Interviewer: The target is the sulfurtransferase complex subunit TusB from Acinetobacter: MKSNQTLYLVQSTYAHTDAALNKLLQIHTMHDAIILMGDSVLFAEDQRLMHLENIYILENDAEILVSNLPTHIQCIHYAQFADLILNFTRSISLK

The starting nanobody, numbered sequentially like the target, is: EVQLVESGGGLVKPGGSLRLSCAASGFTGIIFFMAWFRQAPGKEREFVSAITDSGGTGYARSVKGRFTISRDNAKNSLYLQMNSLRAEDTAVYYCAAIELSDDEEEEEVFFYWGQGTLVTVSS

In silico complex, binder last:
């Protein structure tokens, strides 16, 4: 069965990321993927993300994390980021 | 009518240099990610380099140290300085960009391609 796939770019500021994650929980489906970008990477250990699949963080953004990256989140380079955007039927930015 | 127009391709000998340019026009939002891809005859398109609106850069391993990406955010122009060129760098080079609207909390993201510029590295 072919399904639509959405790539979510979480580009919210630190102050807005709580609301962005709540929205993501309402709209995310199991075939979708999520990229945490900028300050939103500070929410990498947030419990809302523990039940979601296909979560990525750009390598440059991961540098601000104090601890190791959670095992359910994959660190990616710009090449992999571009491949994700190209392979998904649409991409949506959450700010 | 979003447009990405590449220029600067041509024929060059091994060890030579070229500078590619990409002019972006017709965008109404923010171009937060620009990139160069290339496609050699008979091969799949591959990533070359990317740069964000904040200046973060990335390079494919095969070009790191030889190629330098840069952009002019005011002009929405992208550049690729290619040094120490090799025969395997022969390809059509494509400019790509990702546009975001900056006026909504949730917005669709668009990926755009240029028409390409041919780089031939040959003795």

All structures and binding outcomes here are computed predictions, not measurements.

What does E106V in the binder's CDR3 do?

Designer: The predicted effect is neutral. Valine gives up the salt bridge to target K23 and the contact with I92, but still rests against K23 and L94. The charge seems dispensable, though the starting design remains the incumbent.

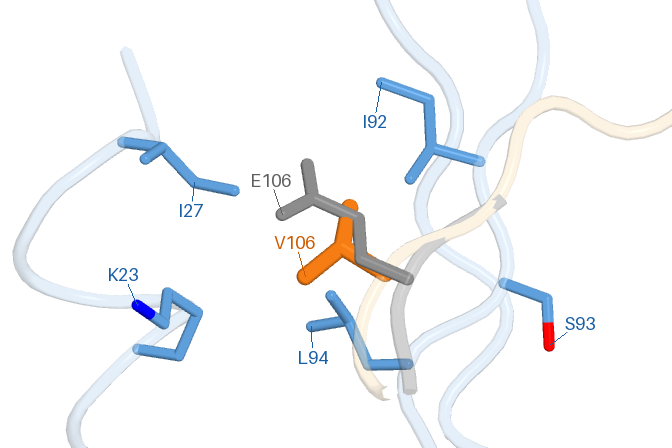
E106V beside target K23, I92 and L94, with the old side chain gray, the new orange and target residues blue. Only one of the repeated predictions is pictured each time, with dashes for its possible hydrogen bonds; the text follows the consensus of the predictions, so the two can differ.

Interviewer: And F32Y+D102W+E105W?

Designer: The modelled interaction gets far weaker. In the incumbent, CDR1's F32 packs against target M37 and F81, while D102 grazes target K95 and E105 pairs with its backbone. The variant has no reliable placement, so its contacts cannot identify a cause.

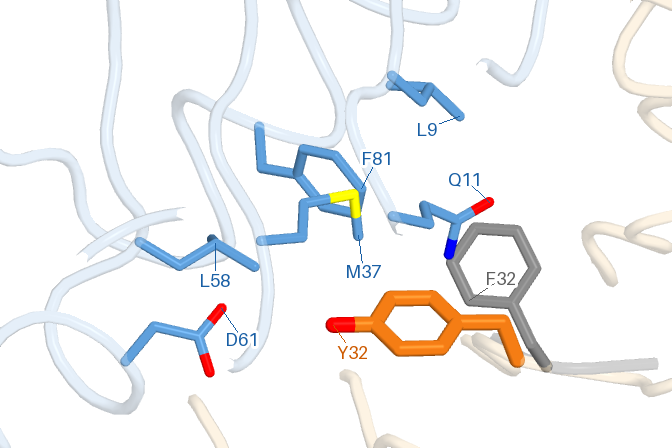
F32Y near target Q11, M37 and F81.

Interviewer: What about T52Y+E107D?

Designer: It is inferior by the score. Beforehand, CDR2's T52 lies against target Y78, and E107 pairs with the backbone of target S93. Tyrosine might crowd Y78, but the new pose is too uncertain to tell.

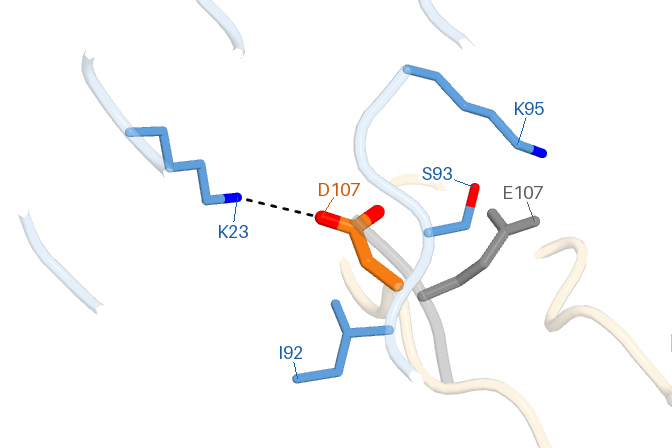
E107D near target S93 and K95.

Interviewer: How does F110D fare?

Designer: The predicted effect is strongly positive, making this the incumbent. This CDR3 phenylalanine has no steady target contact, and aspartate only brushes target I85. Binder F111 gains target A82, while V109 loses its packing with target I92 and S93. Perhaps a polar residue suits this position and lets the loop settle differently, but the contacts hardly explain so large a gain.

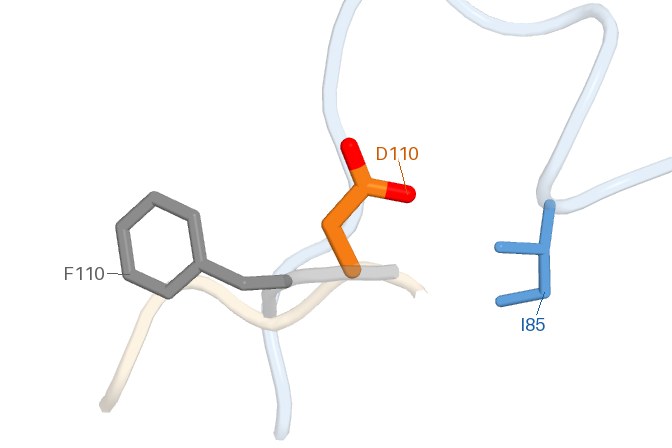
F110D beside target I85.

Interviewer: And its neighbour, F111L?

Designer: The modelled interaction gets weaker. Leucine keeps target I85 and L86 but misses A82. The binder's framework also loses contacts, F37 with target L86 and F47 with A82. The larger phenyl ring probably covers this helix better.

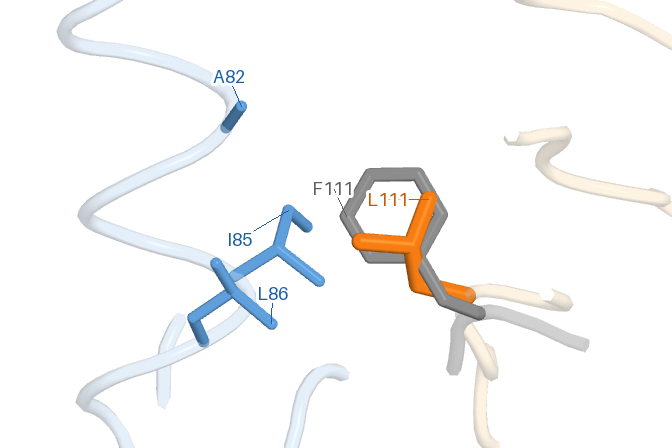
F111L with target A82, I85 and L86.

Interviewer: What happens with I98Y+E105Y+E108Q?

Designer: That variant is far inferior by the score, and its pose is uncertain. The incumbent's I98 sits against target F81 and I85, E105 pairs with target K95's backbone, and E108 skims the target's R90 to I92 strand. Tyrosine may be too bulky at 98, but these CDR3 changes cannot be separated.

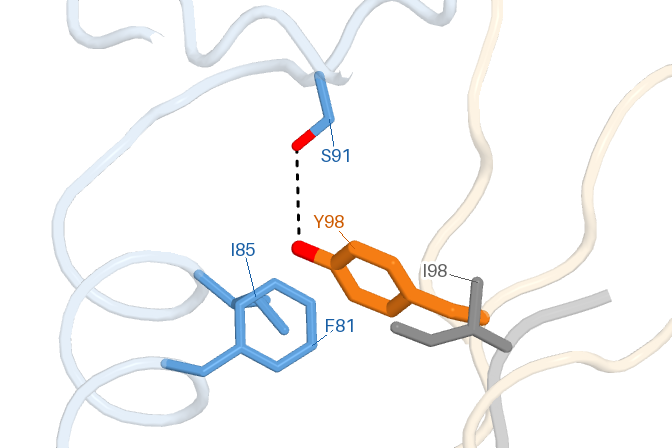
I98Y near target F81, I85 and S91.

Interviewer: And E106V+E107Q?

Designer: The predicted effect is positive, and both changes carry forward. Salt bridges to target K23 and K95 disappear, yet V106 still touches target L94 and Q107 keeps the backbone bond to target S93. Binder F32 and L100 gain target Q11 and K95, respectively. Since E106V alone is neutral in the starting design, the benefit may come from glutamine or the combination.

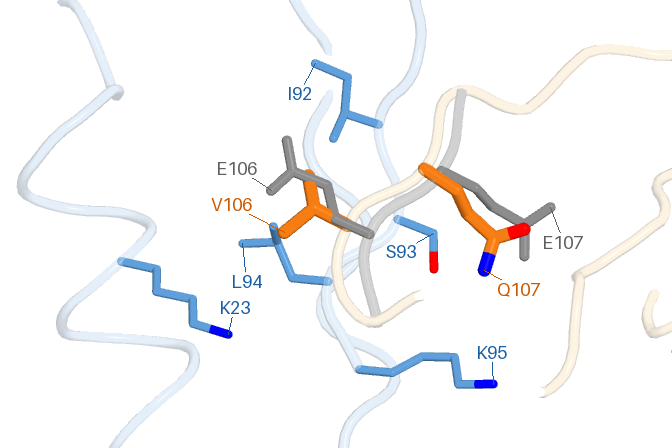
E106V+E107Q with target K23, S93, L94 and K95.

Interviewer: What of T52I+V106I+Q107E?

Designer: It is inferior by the score. I52 adds target N60, I106 adds target K23, and E107 restores the salt bridge to target K95. However, binder A50 leaves target Y78, F32 leaves target Q11, and L100 trades K95 for Q11. Those losses may outweigh the additions.

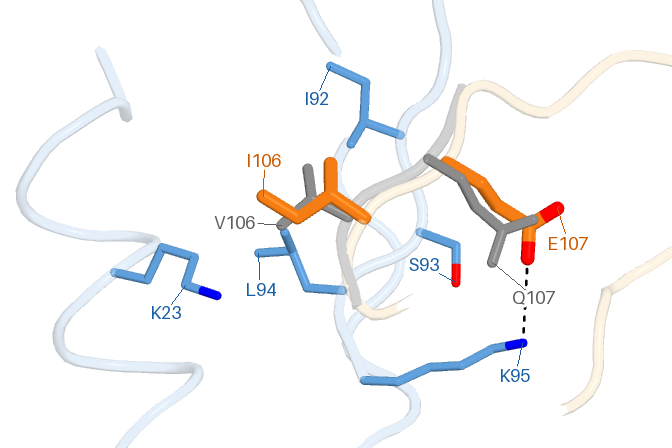
V106I+Q107E near target K23, L94 and K95.

Interviewer: How about I31L+I98L+S101D?

Designer: The modelled interaction gets stronger, giving a new incumbent. CDR1 position 31 still lacks steady contact, and L98 keeps target F81 and I85. D101 loses serine's backbone hydrogen bond to target K95, but neighbouring D102 gains a salt bridge there. Binder L100 gains target Q11, while F32 loses F81. Better charge pairing may help, though no change can be singled out.

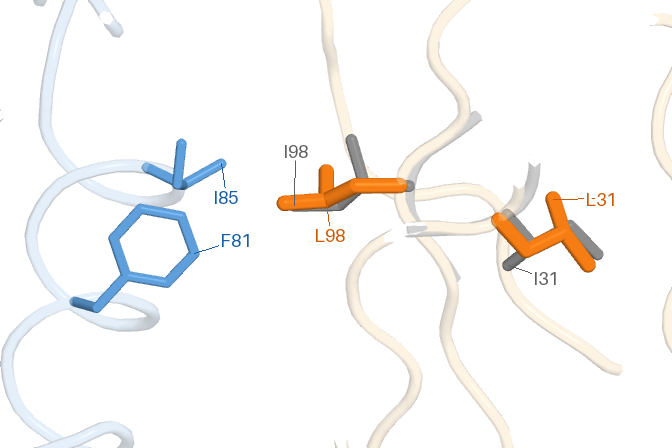
I98L+I31L with target F81 and I85.

Interviewer: And T52I+E108P?

Designer: The predicted effect is strongly negative. I52 again reaches target N60 while binder A50 loses target Y78, and binder F37 also loses target A82. P108, like glutamate, only skims the target strand. Proline could strain the backbone between the binder's strand-pairing residues 107 and 109, but isoleucine may share the blame.

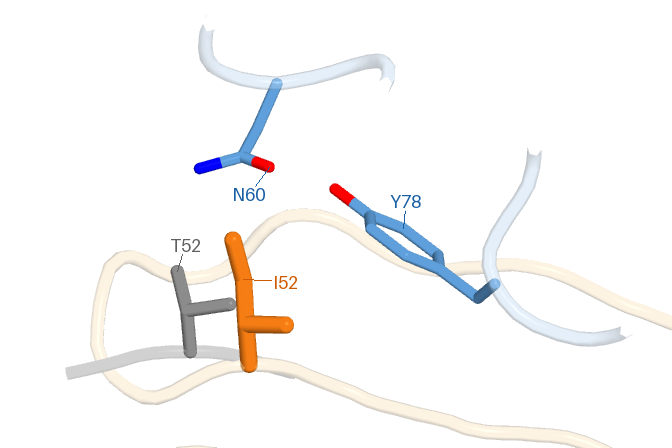
T52I beside target N60 and Y78.

Interviewer: What does F33W+T52I+L100R do?

Designer: The modelled interaction gets much weaker, despite new backbone hydrogen bonds from CDR2. In CDR1, W33 keeps target F81 but swaps Y78 for A82, which binder F111 loses. I52 stays on Y78. R100 puts a positive charge near target K95, where leucine offers neutral packing, so repulsion plausibly contributes.

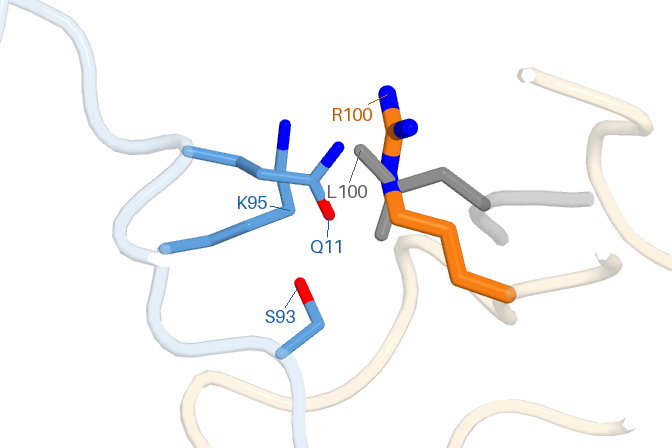
L100R near target Q11, S93 and K95.

Interviewer: And L100K+E105D+D110E?

Designer: It is about level by the score, so the incumbent stays. K100 keeps target Q11 but loses K95, and E110 has no steady contact. D105 retains its backbone bond to K95, while the salt bridges from binder 105 to target K23 and from binder D102 to K95 vanish. Those bridges appear dispensable here.

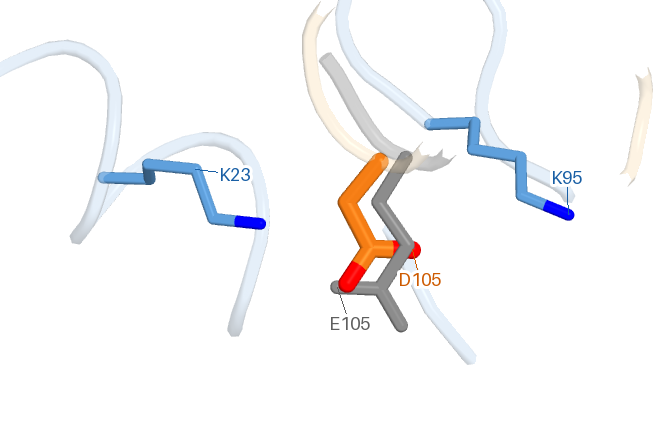
E105D with target K23 and K95.

Interviewer: How does F32H+E105I+Q107Y compare?

Designer: It is far inferior by the score. H32 keeps target M37 but loses Q11, and I105 cannot form the salt bridge to target K23. Y107 adds hydrogen bonds to target Q11 and S93 and leans on K95, while binder L100 loses K95 and F111 loses target A82. Tyrosine may displace useful packing, although its effect is not isolated.

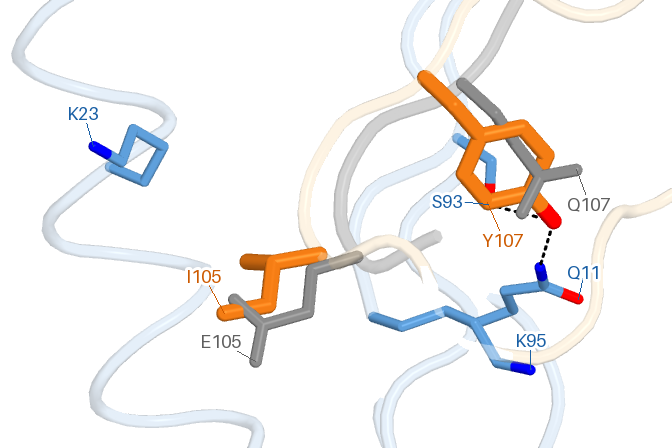
Q107Y+E105I near target Q11, K23, S93 and K95.

Interviewer: What about F111Y?

Designer: The predicted effect is strongly negative. Tyrosine holds target I85 and L86 but, like leucine, loses A82. Farther away, binder F32 loses target Q11 and M37, and L100 loses Q11. The added hydroxyl probably fits this hydrophobic patch poorly and shifts the binder.

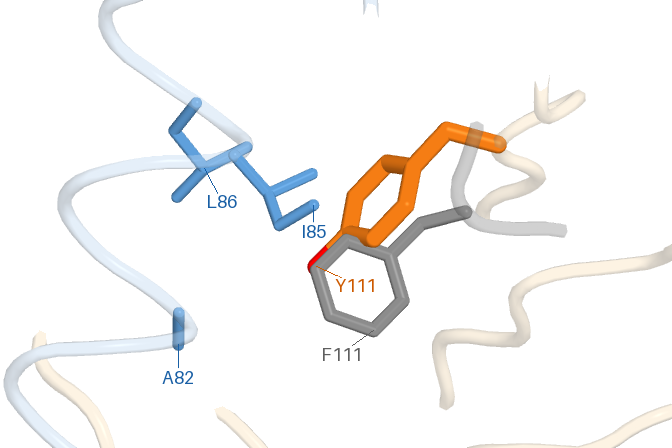
F111Y with target A82, I85 and L86.

Interviewer: And L100Q+D102E+D103Q?

Designer: The modelled interaction is essentially unchanged, and the incumbent stands. Q100 still lies against target K95 and now hydrogen-bonds to target Q11 and S93. E102 keeps the backbone bond to K95 without the salt bridge, and position 103 remains without steady contact. Gains and losses may cancel.

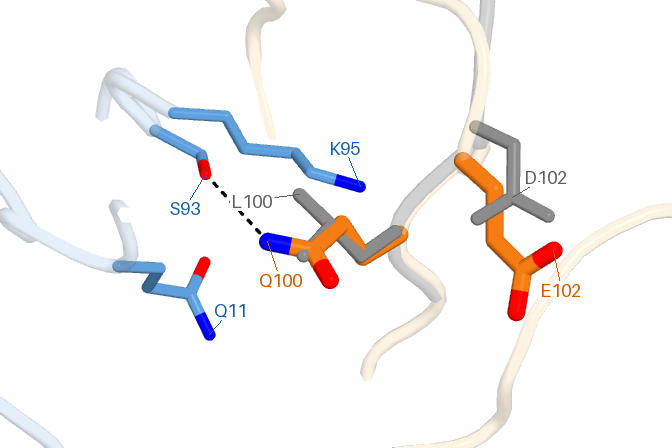
L100Q+D102E near target Q11, S93 and K95.

Interviewer: What comes of E104W+Q107M?

Designer: The predicted effect is negative. Position 104 still only grazes target K95, and M107 preserves the backbone bond to target S93, so the contacts do not explain it. Leaving hydrophobic side chains exposed is one possible cost.

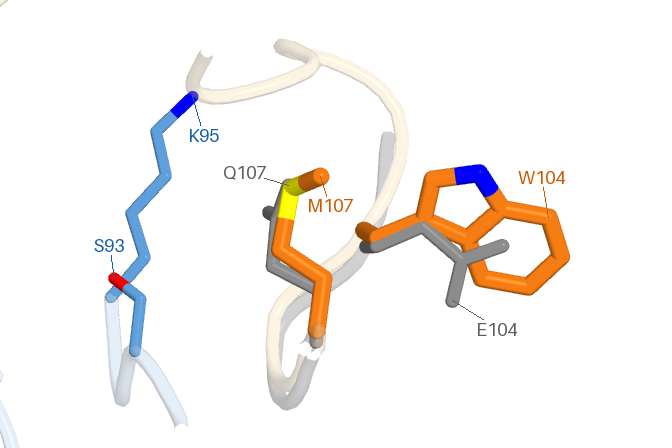
Q107M+E104W with target S93 and K95.

Interviewer: And E105W+F111L?

Designer: The modelled interaction gets weaker. W105 replaces the salt bridge to target K23 with packing against K23 and K95, and binder V106 loses K23. L111 again misses target A82. Given its earlier result alone, F111L could account for the decline.

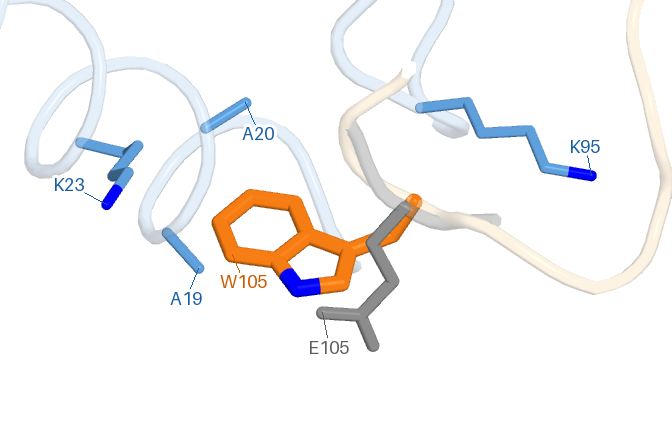
E105W near target A19, A20, K23 and K95.

Interviewer: How about D102E+Q107E?

Designer: The predicted effect is neutral, and neither change is kept. The salt bridge to target K95 moves from binder 102 to 107, and binder E104 takes over a backbone hydrogen bond to it. That lysine seems to accept alternative partners.

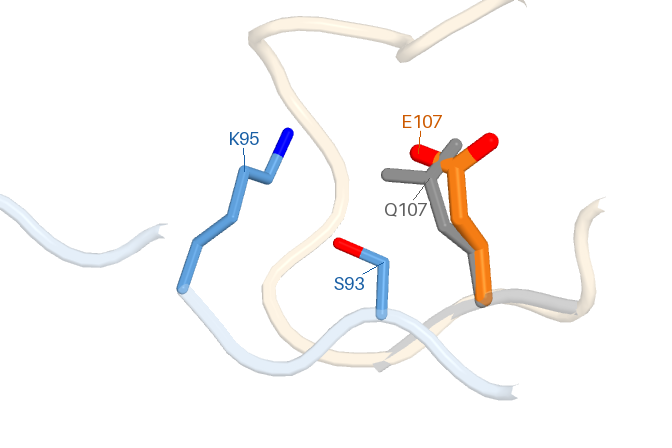
Q107E beside target S93 and K95.

Interviewer: Which design is best overall?

Designer: The incumbent carrying I31L+I98L+S101D+E106V+E107Q+F110D, which is far superior to the start by the score and has a confidently predicted interface: EVQLVESGGGLVKPGGSLRLSCAASGFTGILFFMAWFRQAPGKEREFVSAITDSGGTGYARSVKGRFTISRDNAKNSLYLQMNSLRAEDTAVYYCAALELDDDEEVQEVDFYWGQGTLVTVSS

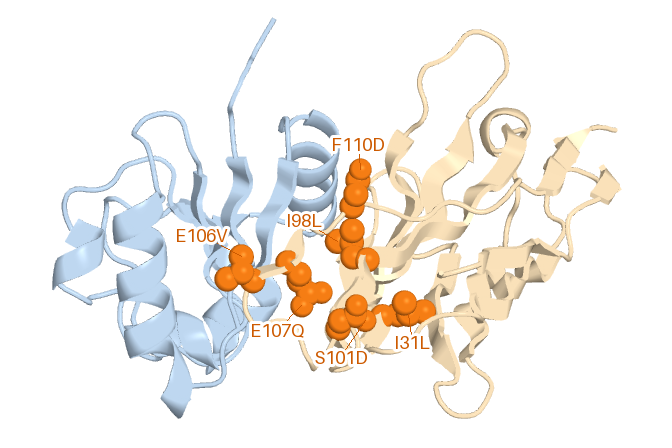
The final complex, with the target pale blue, the binder pale orange and side chains differing from the start as orange spheres.

Interviewer: What does this target want from a binder?

Designer: The predictions favor hydrophobic cover for the target helix from Y78 to L86, supplied by binder F33, F37, F47, L98 and F111, with small A50 and T52 against Y78. The clearest preferences are phenylalanine at 111, over leucine or tyrosine, and aspartate over phenylalanine at 110.

They also favor CDR3 backbone pairing, from binder 105, 107 and 109 to target K95, S93 and S91. Around it, binder F32 covers target Q11 and M37, L100 meets target Q11 and K95, and V106 rests on target K23 and L94. Individual salt bridges look negotiable.

With less certainty, because the changes come in groups, the predictions argue against larger residues at binder 52, proline at 108, arginine at 100, and new aromatics at 98 or along the acidic stretch of CDR3.